# Reading a nanobody interface with a DUF4019 protein

Our starting design is a 117-residue nanobody set against a DUF4019 domain-containing protein from Vibrio. Every structure here, and every gain, loss or tie in binding, is a computational estimate and not a measurement.

Target sequence: MLNEQTATRLDVQQNDSLQWLKIVDLQHYQQSWEKASDYFQSQISQSDWVDAVSAVRSSIGELVSRDITMSKPVTPLSDAPEGEYNQCQYKSTFSQGEFIETVTLLKENGDWKVVGYFVK

Starting nanobody: QVQLQESGGGLVQPGGSLRLSCAASGSTISDNRVGWYRQAPGKQREPVAISFTEDKTAYAEPVKGRFTISRDNAQNKVYLQMNSLKPEDTAVYYCWLLGNEPSRLSWGQGTQVTVSS

This is the structural model for those sequences.
Amino acid sequence: MLNEQTATRLDVQQNDSLQWLKIVDLQHYQQSWEKASDYFQSQISQSDWVDAVSAVRSSIGELVSRDITMSKPVTPLSDAPEGEYNQCQYKSTFSQGEFIETVTLLKENGDWKVVGYFVK
Amino acid sequence: QVQLQESGGGLVQPGGSLRLSCAASGSTISDNRVGWYRQAPGKQREPVAISFTEDKTAYAEPVKGRFTISRDNAQNKVYLQMNSLKPEDTAVYYCWLLGNEPSRLSWGQGTQVTVSS
């Protein structure tokens, strides 16, 4: 069960990360691209994103559980837009094994939007 | 800019084997997810295999037990060993690399694999 410090960290842009991940979990990959940041959309086409994320998610199977392990501000990579970035990491169990999910968010026009999703 | 070049495709009889190779430049595969897709005529591109790390991999159900993905981080190459090939495996096979931040997908140009008697 999550303690109060973990719940407070869940208030640090995690609601937006989890909402986006739910779209991915439902295999609504086109929508996940549409809901991502403008920056994300400028770096990968919708069709390429659908191909990439469906390959990753079909290979690891269905989500069993997801537990947040980190949420912190990060410095963007070179050539990224200036702005506020946050990174959320999860220890996640899928039917094919355990993985670490990392979601990176950028604050665009007052809303936290995804700029990256990595599974290892 | 990442560039991927596949090789090793060809014509093979059912039950045969092929080994595909993918050379990457412009980025290192060690920090990225890499894998293989295929596209048969008139069908959508479908995943075949993905390598998350040197030791963590996943496969599409139709190829489990027959195909093996591997990587050589030192040579910056990805391989797909395809055994017990079936006519249904006939497709253009593409290497791909998925960057982390931002998420950016790079594709190779593809290599044809034809399985027929």
């Amino acid at each position: 069960m999550l303690n109060e410090q973990t719940a407070t960290r869940l208030d640090v842009q995690q609601n937006d990360s989890l909402q986006w991940l739910k779209i991915v979990d439902l295999q609504h990959y086109q929508q996940s691209w549409e809901k991502a940041s403008d920056y994300f959309q400028s770096q990968i086409s919708q069709s390429d994103w659908v191909d990439a994320v469906s390959a990753v998610r079909s290979s690891i199977g269905e989500l069993v559980s997801r537990d947040i392990t980190m949420s912190k501000p990060v410095t963007p990579l070179s050539d990224a837009p200036e702005g506020e970035y946050n990174q959320c990491q999860y220890k996640s169990t899928f039917s094919q094994g355990e993985f670490i999910e990392t979601v990176t968010l950028l604050k665009e026009n007052g809303d936290w939007k995804v700029v990256g999703y990595f599974v290892k | 800019q990442v560039q991927l070049q596949e090789s090793g495709g060809g014509l093979v009889q059912p039950g045969g084997s092929l080994r595909l190779s993918c050379a990457a430049s412009g980025s290192t595969i060690s920090d990225n997810r890499v894998g293989w897709y295929r596209q048969a005529p008139g069908k959508q591109r479908e995943p075949v295999a993905i390598s998350f790390t040197e030791d963590k991999t996943a496969y599409a159900e139709p190829v489990k037990g027959r195909f093996t993905i591997s990587r050589d981080n030192a040579q910056n190459k990805v391989y797909l060993q395809m055994n017990s090939l079936k006519p249904e495996d006939t497709a253009v096979y593409y290497c791909w690399l998925l960057g982390n931040e931002p998420s950016r997908l790079s594709w190779g140009q593809g290599t044809q694999v034809t399985v027929s008697s």

Numbering is sequential along each chain, with no antibody scheme applied.

The nanobody sits across both helices and strands. Its framework residues Y37, P47 and W107 meet the target's helical D48, D51 and A55. In CDR2, F52 rests against target I60, F99, V119 and K120. R33 in CDR1 and N100 in CDR3 both touch target F118, on a strand, while the rest of CDR3 reaches toward target Y39, F40 and Q43.

Each step mutates the reference, meaning the best nanobody so far.

## Step 1: R33L/L98Y

Where should R33L/L98Y rank against the starting design?

Result: Far above it in predicted binding, so it becomes the reference.

In CDR1, L33 keeps the contact with target F118 but gives up arginine's hydrogen bond to the target Y117 backbone. In CDR3, L98 touched only target A52, whereas Y98 also reaches W49 and F118 and bonds to that same backbone. Tyrosine plausibly suits an aromatic site with a backbone partner, though the pair shares the credit.

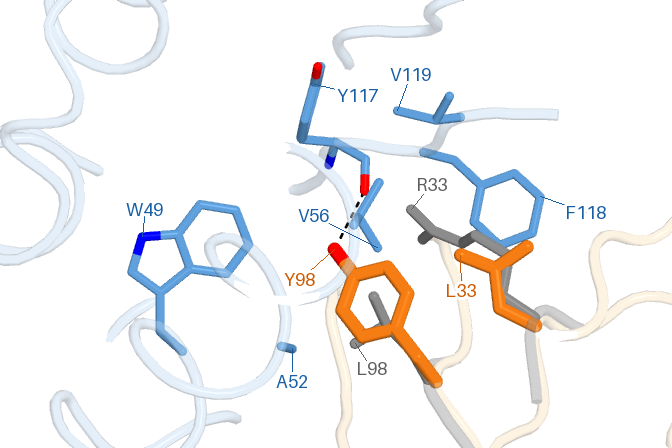
R33L/L98Y near target W49, A52, Y117 and F118, with old side chains gray, new ones orange and target residues blue. Only one of the repeated predictions is pictured each time, with dashes for its possible hydrogen bonds; the description keeps to bonds found in a majority of the models.

## Step 2: R104Q

True or false: R104Q would favor binding.

Result: False; predicted binding is about the same, and the reference stays.

Arginine and glutamine alike only graze target Q43 and I44, so this CDR3 charge seems dispensable here. Nearby, some contacts are traded for others.

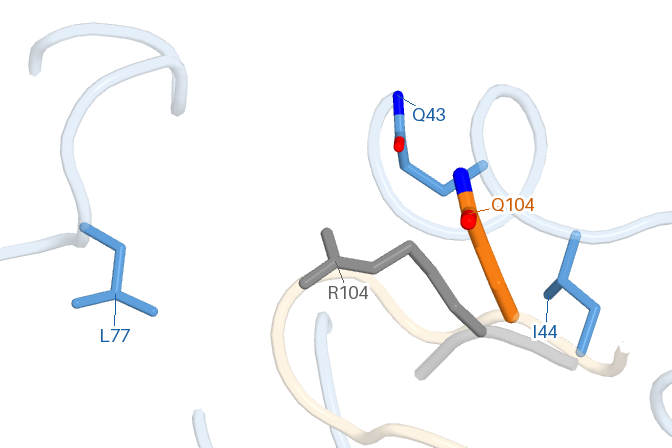
R104Q beside target Q43, I44 and L77.

## Step 3: P102S

Does P102S disrupt association with the target?

Result: Yes, the modelled association is weaker.

This CDR3 proline lies against target Y39 and Q43, while serine scarcely reaches Q43 and L77. Binder E101 and S103 also lose hydrogen bonds. Serine seems to offer nothing in exchange for the ring's packing.

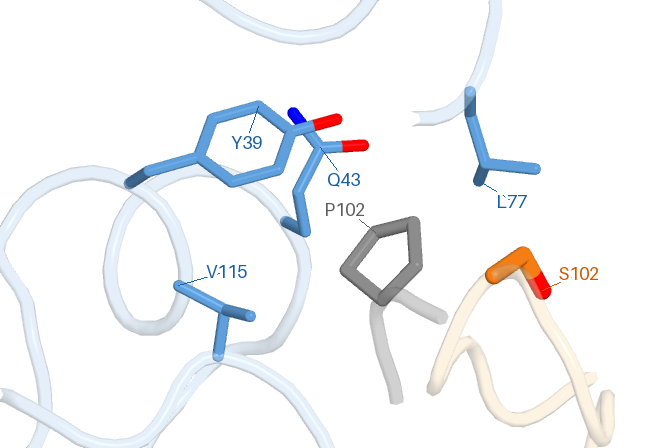
P102S with target Y39, Q43 and L77.

## Step 4: N100F/S103L

How should N100F/S103L rank against the reference?

Result: Below it in predicted binding.

In CDR3, F100 spreads from target F118 onto T102, G116 and Y117. L103 adds target I44 to its contact with F40, but loses serine's hydrogen bonds with the backbone of target V115 and Y117. The added greasy surface may not repay the lost polar pairing.

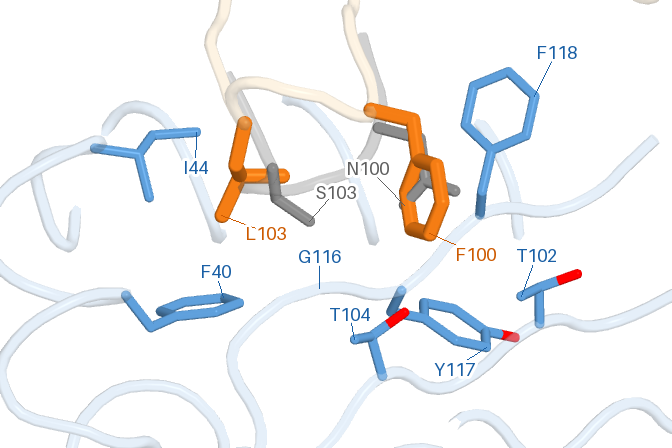
N100F/S103L among target F40, I44, Y117 and F118.

## Step 5: P102K

True or false: P102K would favor binding.

Result: True, by prediction, and it becomes the reference.

Lysine exchanges proline's packing for a salt bridge with D79, in a target loop, and binder E101 settles against target L77. The neighboring hydrogen bonds lost with serine are lost here too, which points to the charge pair as the likely advantage.

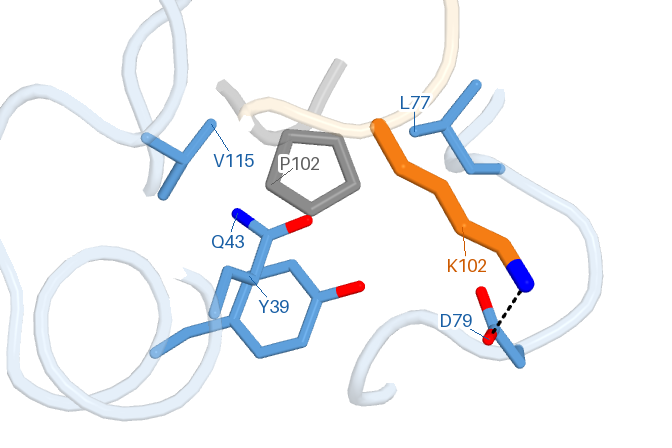
P102K with target Q43, L77 and D79.

## Step 6: A58S/R104V

Does A58S/R104V disrupt association?

Result: Yes, computed binding drops.

In CDR2, S58 keeps alanine's contact with target S59 and adds a hydrogen bond to its backbone. V104, however, hardly reaches target Q43, which arginine leans on in this reference. Either mutation could be responsible, and an extra hydrogen bond is no guarantee of improvement.

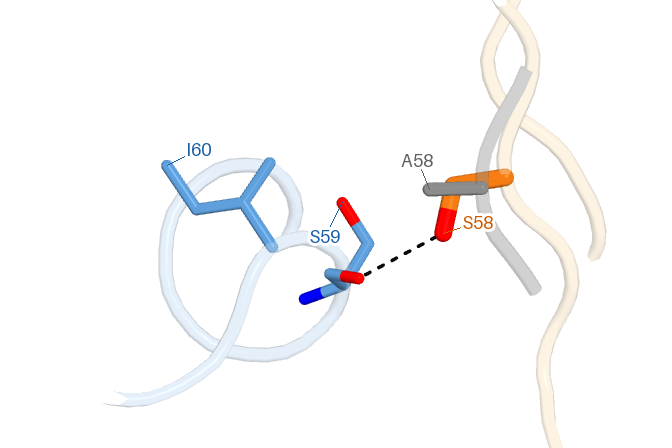
A58S beside target S59 and I60.

## Step 7: F52L/S103L

Where does F52L/S103L fall relative to the reference?

Result: Far below it in predicted binding.

Binder F52 spans target I60, F99 and V119, but leucine retains only V119. L103 shifts from target F40 to G116. The ring probably covers this hydrophobic patch better, although S103L has now appeared in two losing pairs and may share the blame.

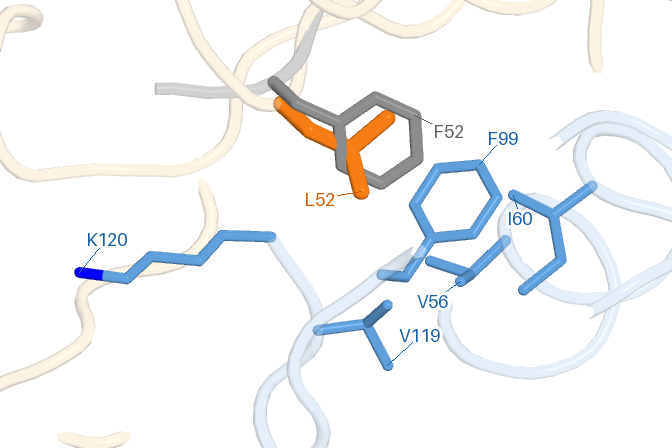
F52L facing target I60, F99 and V119.

## Step 8: L33F

True or false: L33F would favor binding.

Result: False; it is predicted to disfavor binding heavily.

Leucine rests on target F118. With phenylalanine, the complex cannot be modelled reliably, so there are no new contacts to interpret. A rigid ring may fit poorly here, but that is conjecture.

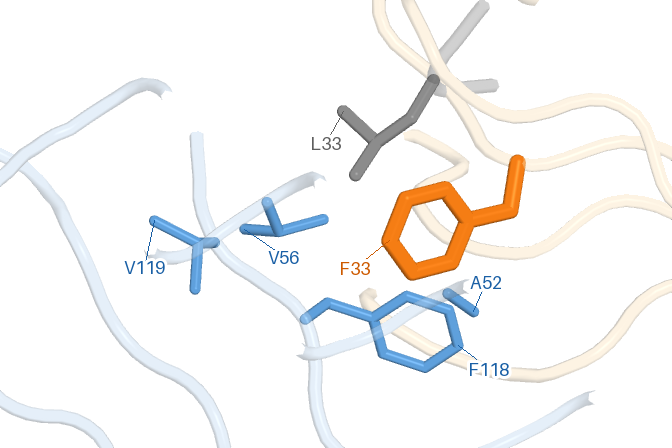
L33F with target A52, V56, F118 and V119.

## Step 9: Y98A

Does Y98A disrupt association?

Result: Yes, severely, according to the prediction.

Alanine gives up target W49, A52 and the Y117 backbone bond, and only brushes F118. Binder W107 also loses its bond to target D48. This lone mutation suggests that tyrosine is an anchor spanning helix and strand.

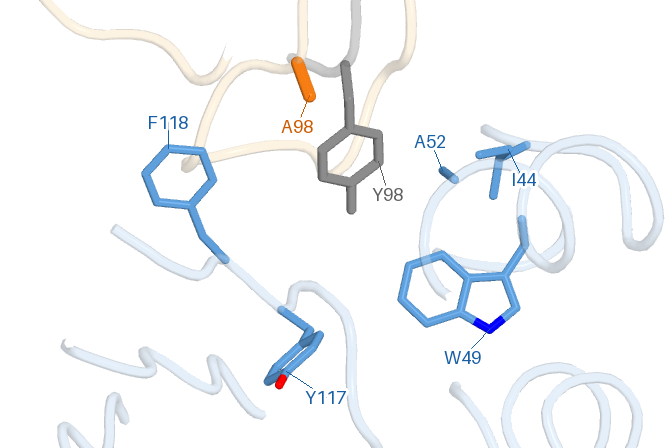
Y98A with target W49, A52, Y117 and F118.

## Step 10: F52Y/S103A

How should F52Y/S103A rank?

Result: About level in predicted binding, so the reference is unchanged.

Y52 preserves phenylalanine's contacts, adds target K120 and bonds to the target V56 backbone. A103 still touches target F40. Keeping one residue aromatic and the other small appears to be tolerated, though opposing effects could be cancelling.

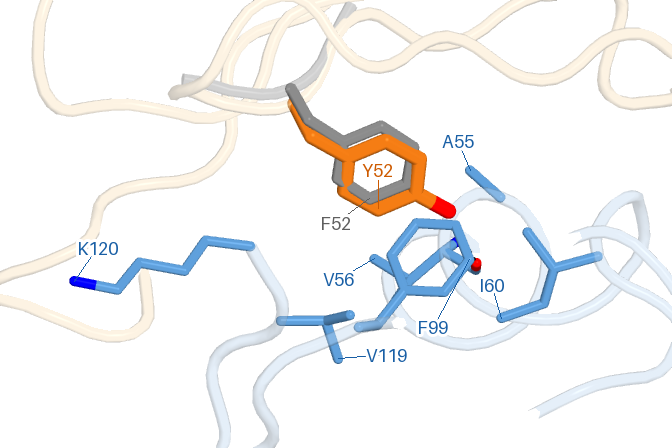
F52Y near target V56, I60, F99, V119 and K120.

## Step 11: L33Y/R104D

True or false: L33Y/R104D would favor binding.

Result: False; computed binding is far weaker.

Y33 extends beyond target F118 to V56 and V119, bonding to the V119 backbone, while binder F52 loses its own hold on V119. D104 keeps little of arginine's contact with target Q43. A ring at 33 may crowd its neighbor, in keeping with L33F, but the charge reversal could also contribute.

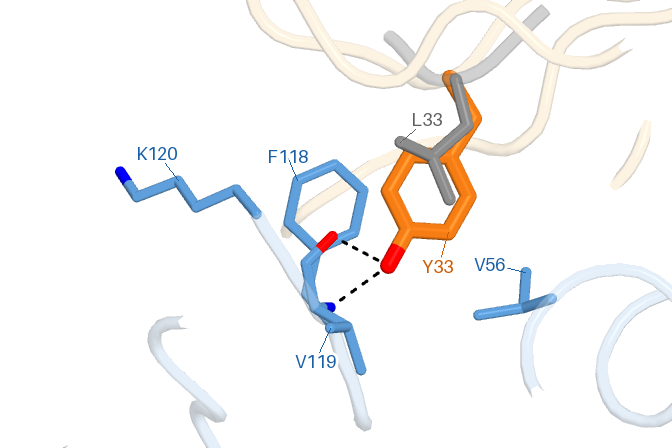
L33Y with target V56, F118 and V119.

## Step 12: G99A

Does G99A disrupt association?

Result: Yes, predicted binding falls sharply.

This CDR3 glycine just grazes target F118, and alanine makes no consistent contact. That cannot explain so large a loss. Perhaps the loop needs a backbone shape that glycine adopts more easily.

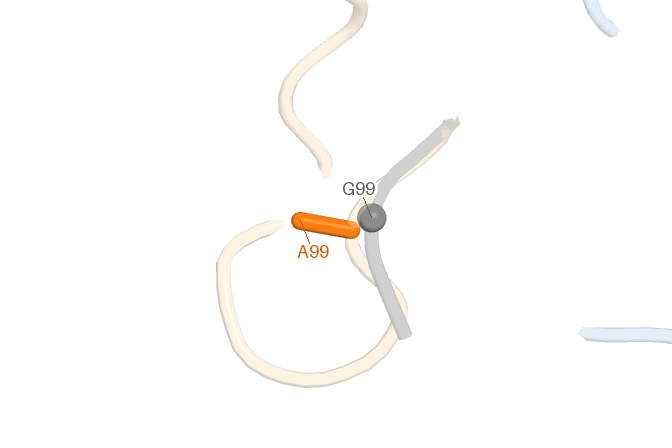
G99A, with no target residue close enough to be drawn.

## Step 13: F52R/A58D

Where should F52R/A58D rank?

Result: Far below the reference in modelled binding.

R52 touches target F99 and K120 but abandons I60 and V119, and D58 largely loses alanine's contact with target S59. Both put charge where nonpolar side chains sat, and neither finds a salt bridge, which may account for the loss.

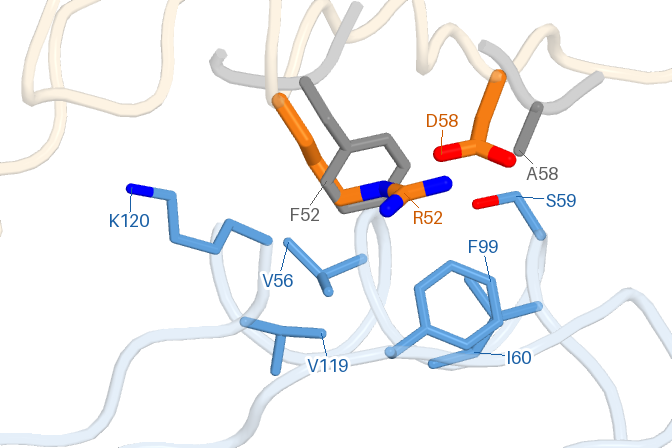
F52R/A58D with target S59, I60, F99, V119 and K120.

## Step 14: D31I/E101W

True or false: D31I/E101W would favor binding.

Result: False; the prediction is much worse.

At 31 in CDR1, isoleucine skims target F118 just as aspartate did. In CDR3, W101 leaves glutamate's partner, target L77, for P76 and A80. A bulky ring may sit badly against this loop, but the contacts do not settle the cause.

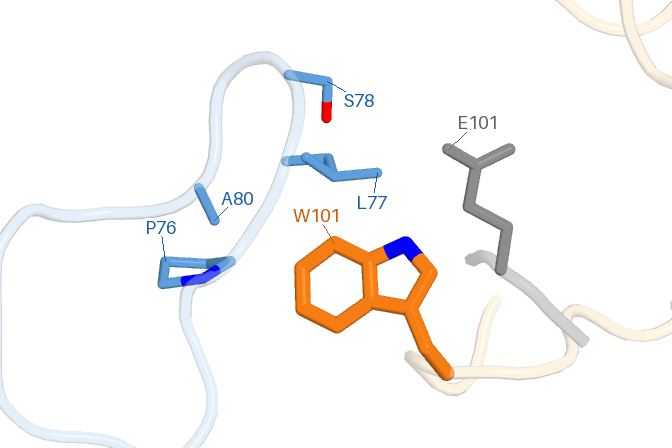
E101W beside target P76, L77 and A80.

## Step 15: K56N

Does K56N disrupt association?

Result: Yes, binding is predicted to weaken.

In CDR2, lysine lies on target F99 and hydrogen-bonds to the backbone of target E98 and K120. Asparagine keeps the packing but neither bond, probably because it is too short.

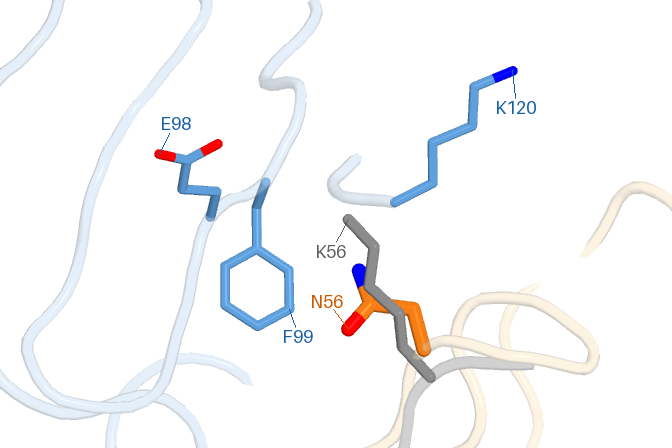
K56N with target E98, F99 and K120.

## Step 16: N100V

How should N100V rank?

Result: Far below the reference in predicted binding.

Both side chains touch target F118, and although binder T53 slips off that residue, the contacts hardly explain the drop. Since phenylalanine here was also part of a losing design, asparagine's polarity or backbone preferences may matter to the loop.

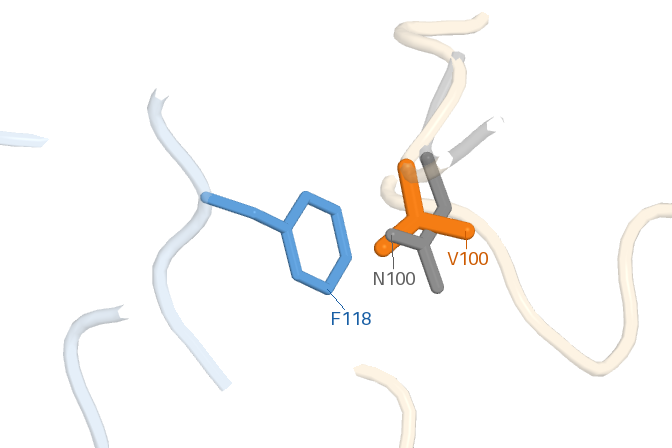
N100V against target F118.

## Step 17: W96L/Y98F

True or false: W96L/Y98F would favor binding.

Result: False; computed binding suffers greatly.

At the base of CDR3, W96 rests on target A55, where leucine keeps no lasting contact. F98 retains tyrosine's packing but, lacking the hydroxyl, loses the bond to the target Y117 backbone. Either loss, or both, could be decisive.

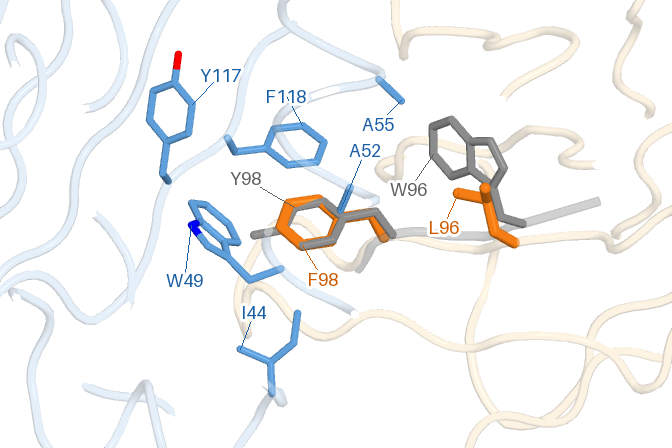
W96L/Y98F with target W49, A55, Y117 and F118.

## Step 18: A58G/Y59Q

Does A58G/Y59Q disrupt association?

Result: No, predicted association improves, and this becomes the reference.

In CDR2, G58 has less contact with target S59 than alanine had, and Q59 grazes it just as tyrosine did. Binder F52 gains target K120, but it also did so in losing designs. The contacts leave this gain unexplained, and neither mutation is tested alone.

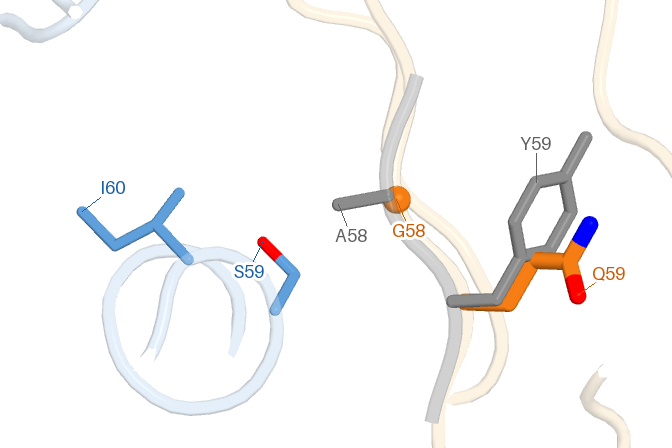
A58G/Y59Q beside target S59 and I60.

## The final design

The best design carries R33L/A58G/Y59Q/L98Y/P102K. It is predicted to bind far better than the start, and its interface is modelled with confidence.

Final nanobody: QVQLQESGGGLVQPGGSLRLSCAASGSTISDNLVGWYRQAPGKQREPVAISFTEDKTGQAEPVKGRFTISRDNAQNKVYLQMNSLKPEDTAVYYCWLYGNEKSRLSWGQGTQVTVSS

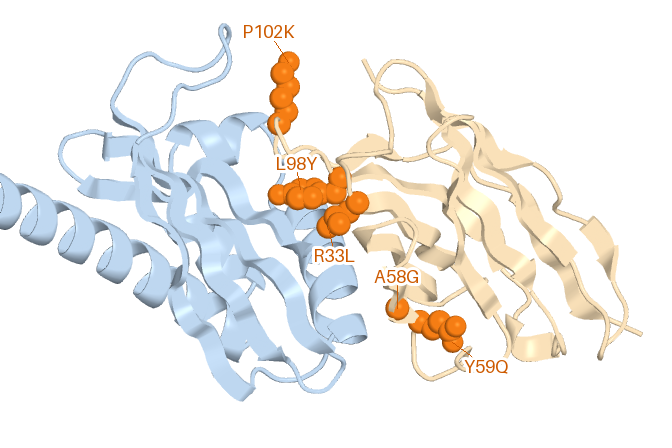
The final complex, with the target pale blue, the binder pale orange and side chains that differ from the start as orange spheres.

## What this target wants

The predictions favor aromatic anchors in particular places. Binder position 98 is best served by tyrosine, which reaches target A52 and F118 and bonds to the Y117 backbone. Position 52 suits phenylalanine, or probably tyrosine, over target I60, F99 and V119. Leucine at 33 covers target F118, while W96 and the framework's Y37, R45 and W107 hold the helix bearing target D48, D51 and A55.

At the edges, they favor long lysines: binder K102 for target D79, and K56 for the backbone of target E98. Within CDR3, they favor keeping G99, N100 and a small residue at 103. Glycine at 58 with glutamine at 59 is favored as a pair.

The models argue against rings at 33, trimming the anchors, and charge at 52 and 58, though several of these warnings rest on paired mutations. Added bulk or extra contacts alone do not reliably improve predicted binding to this surface.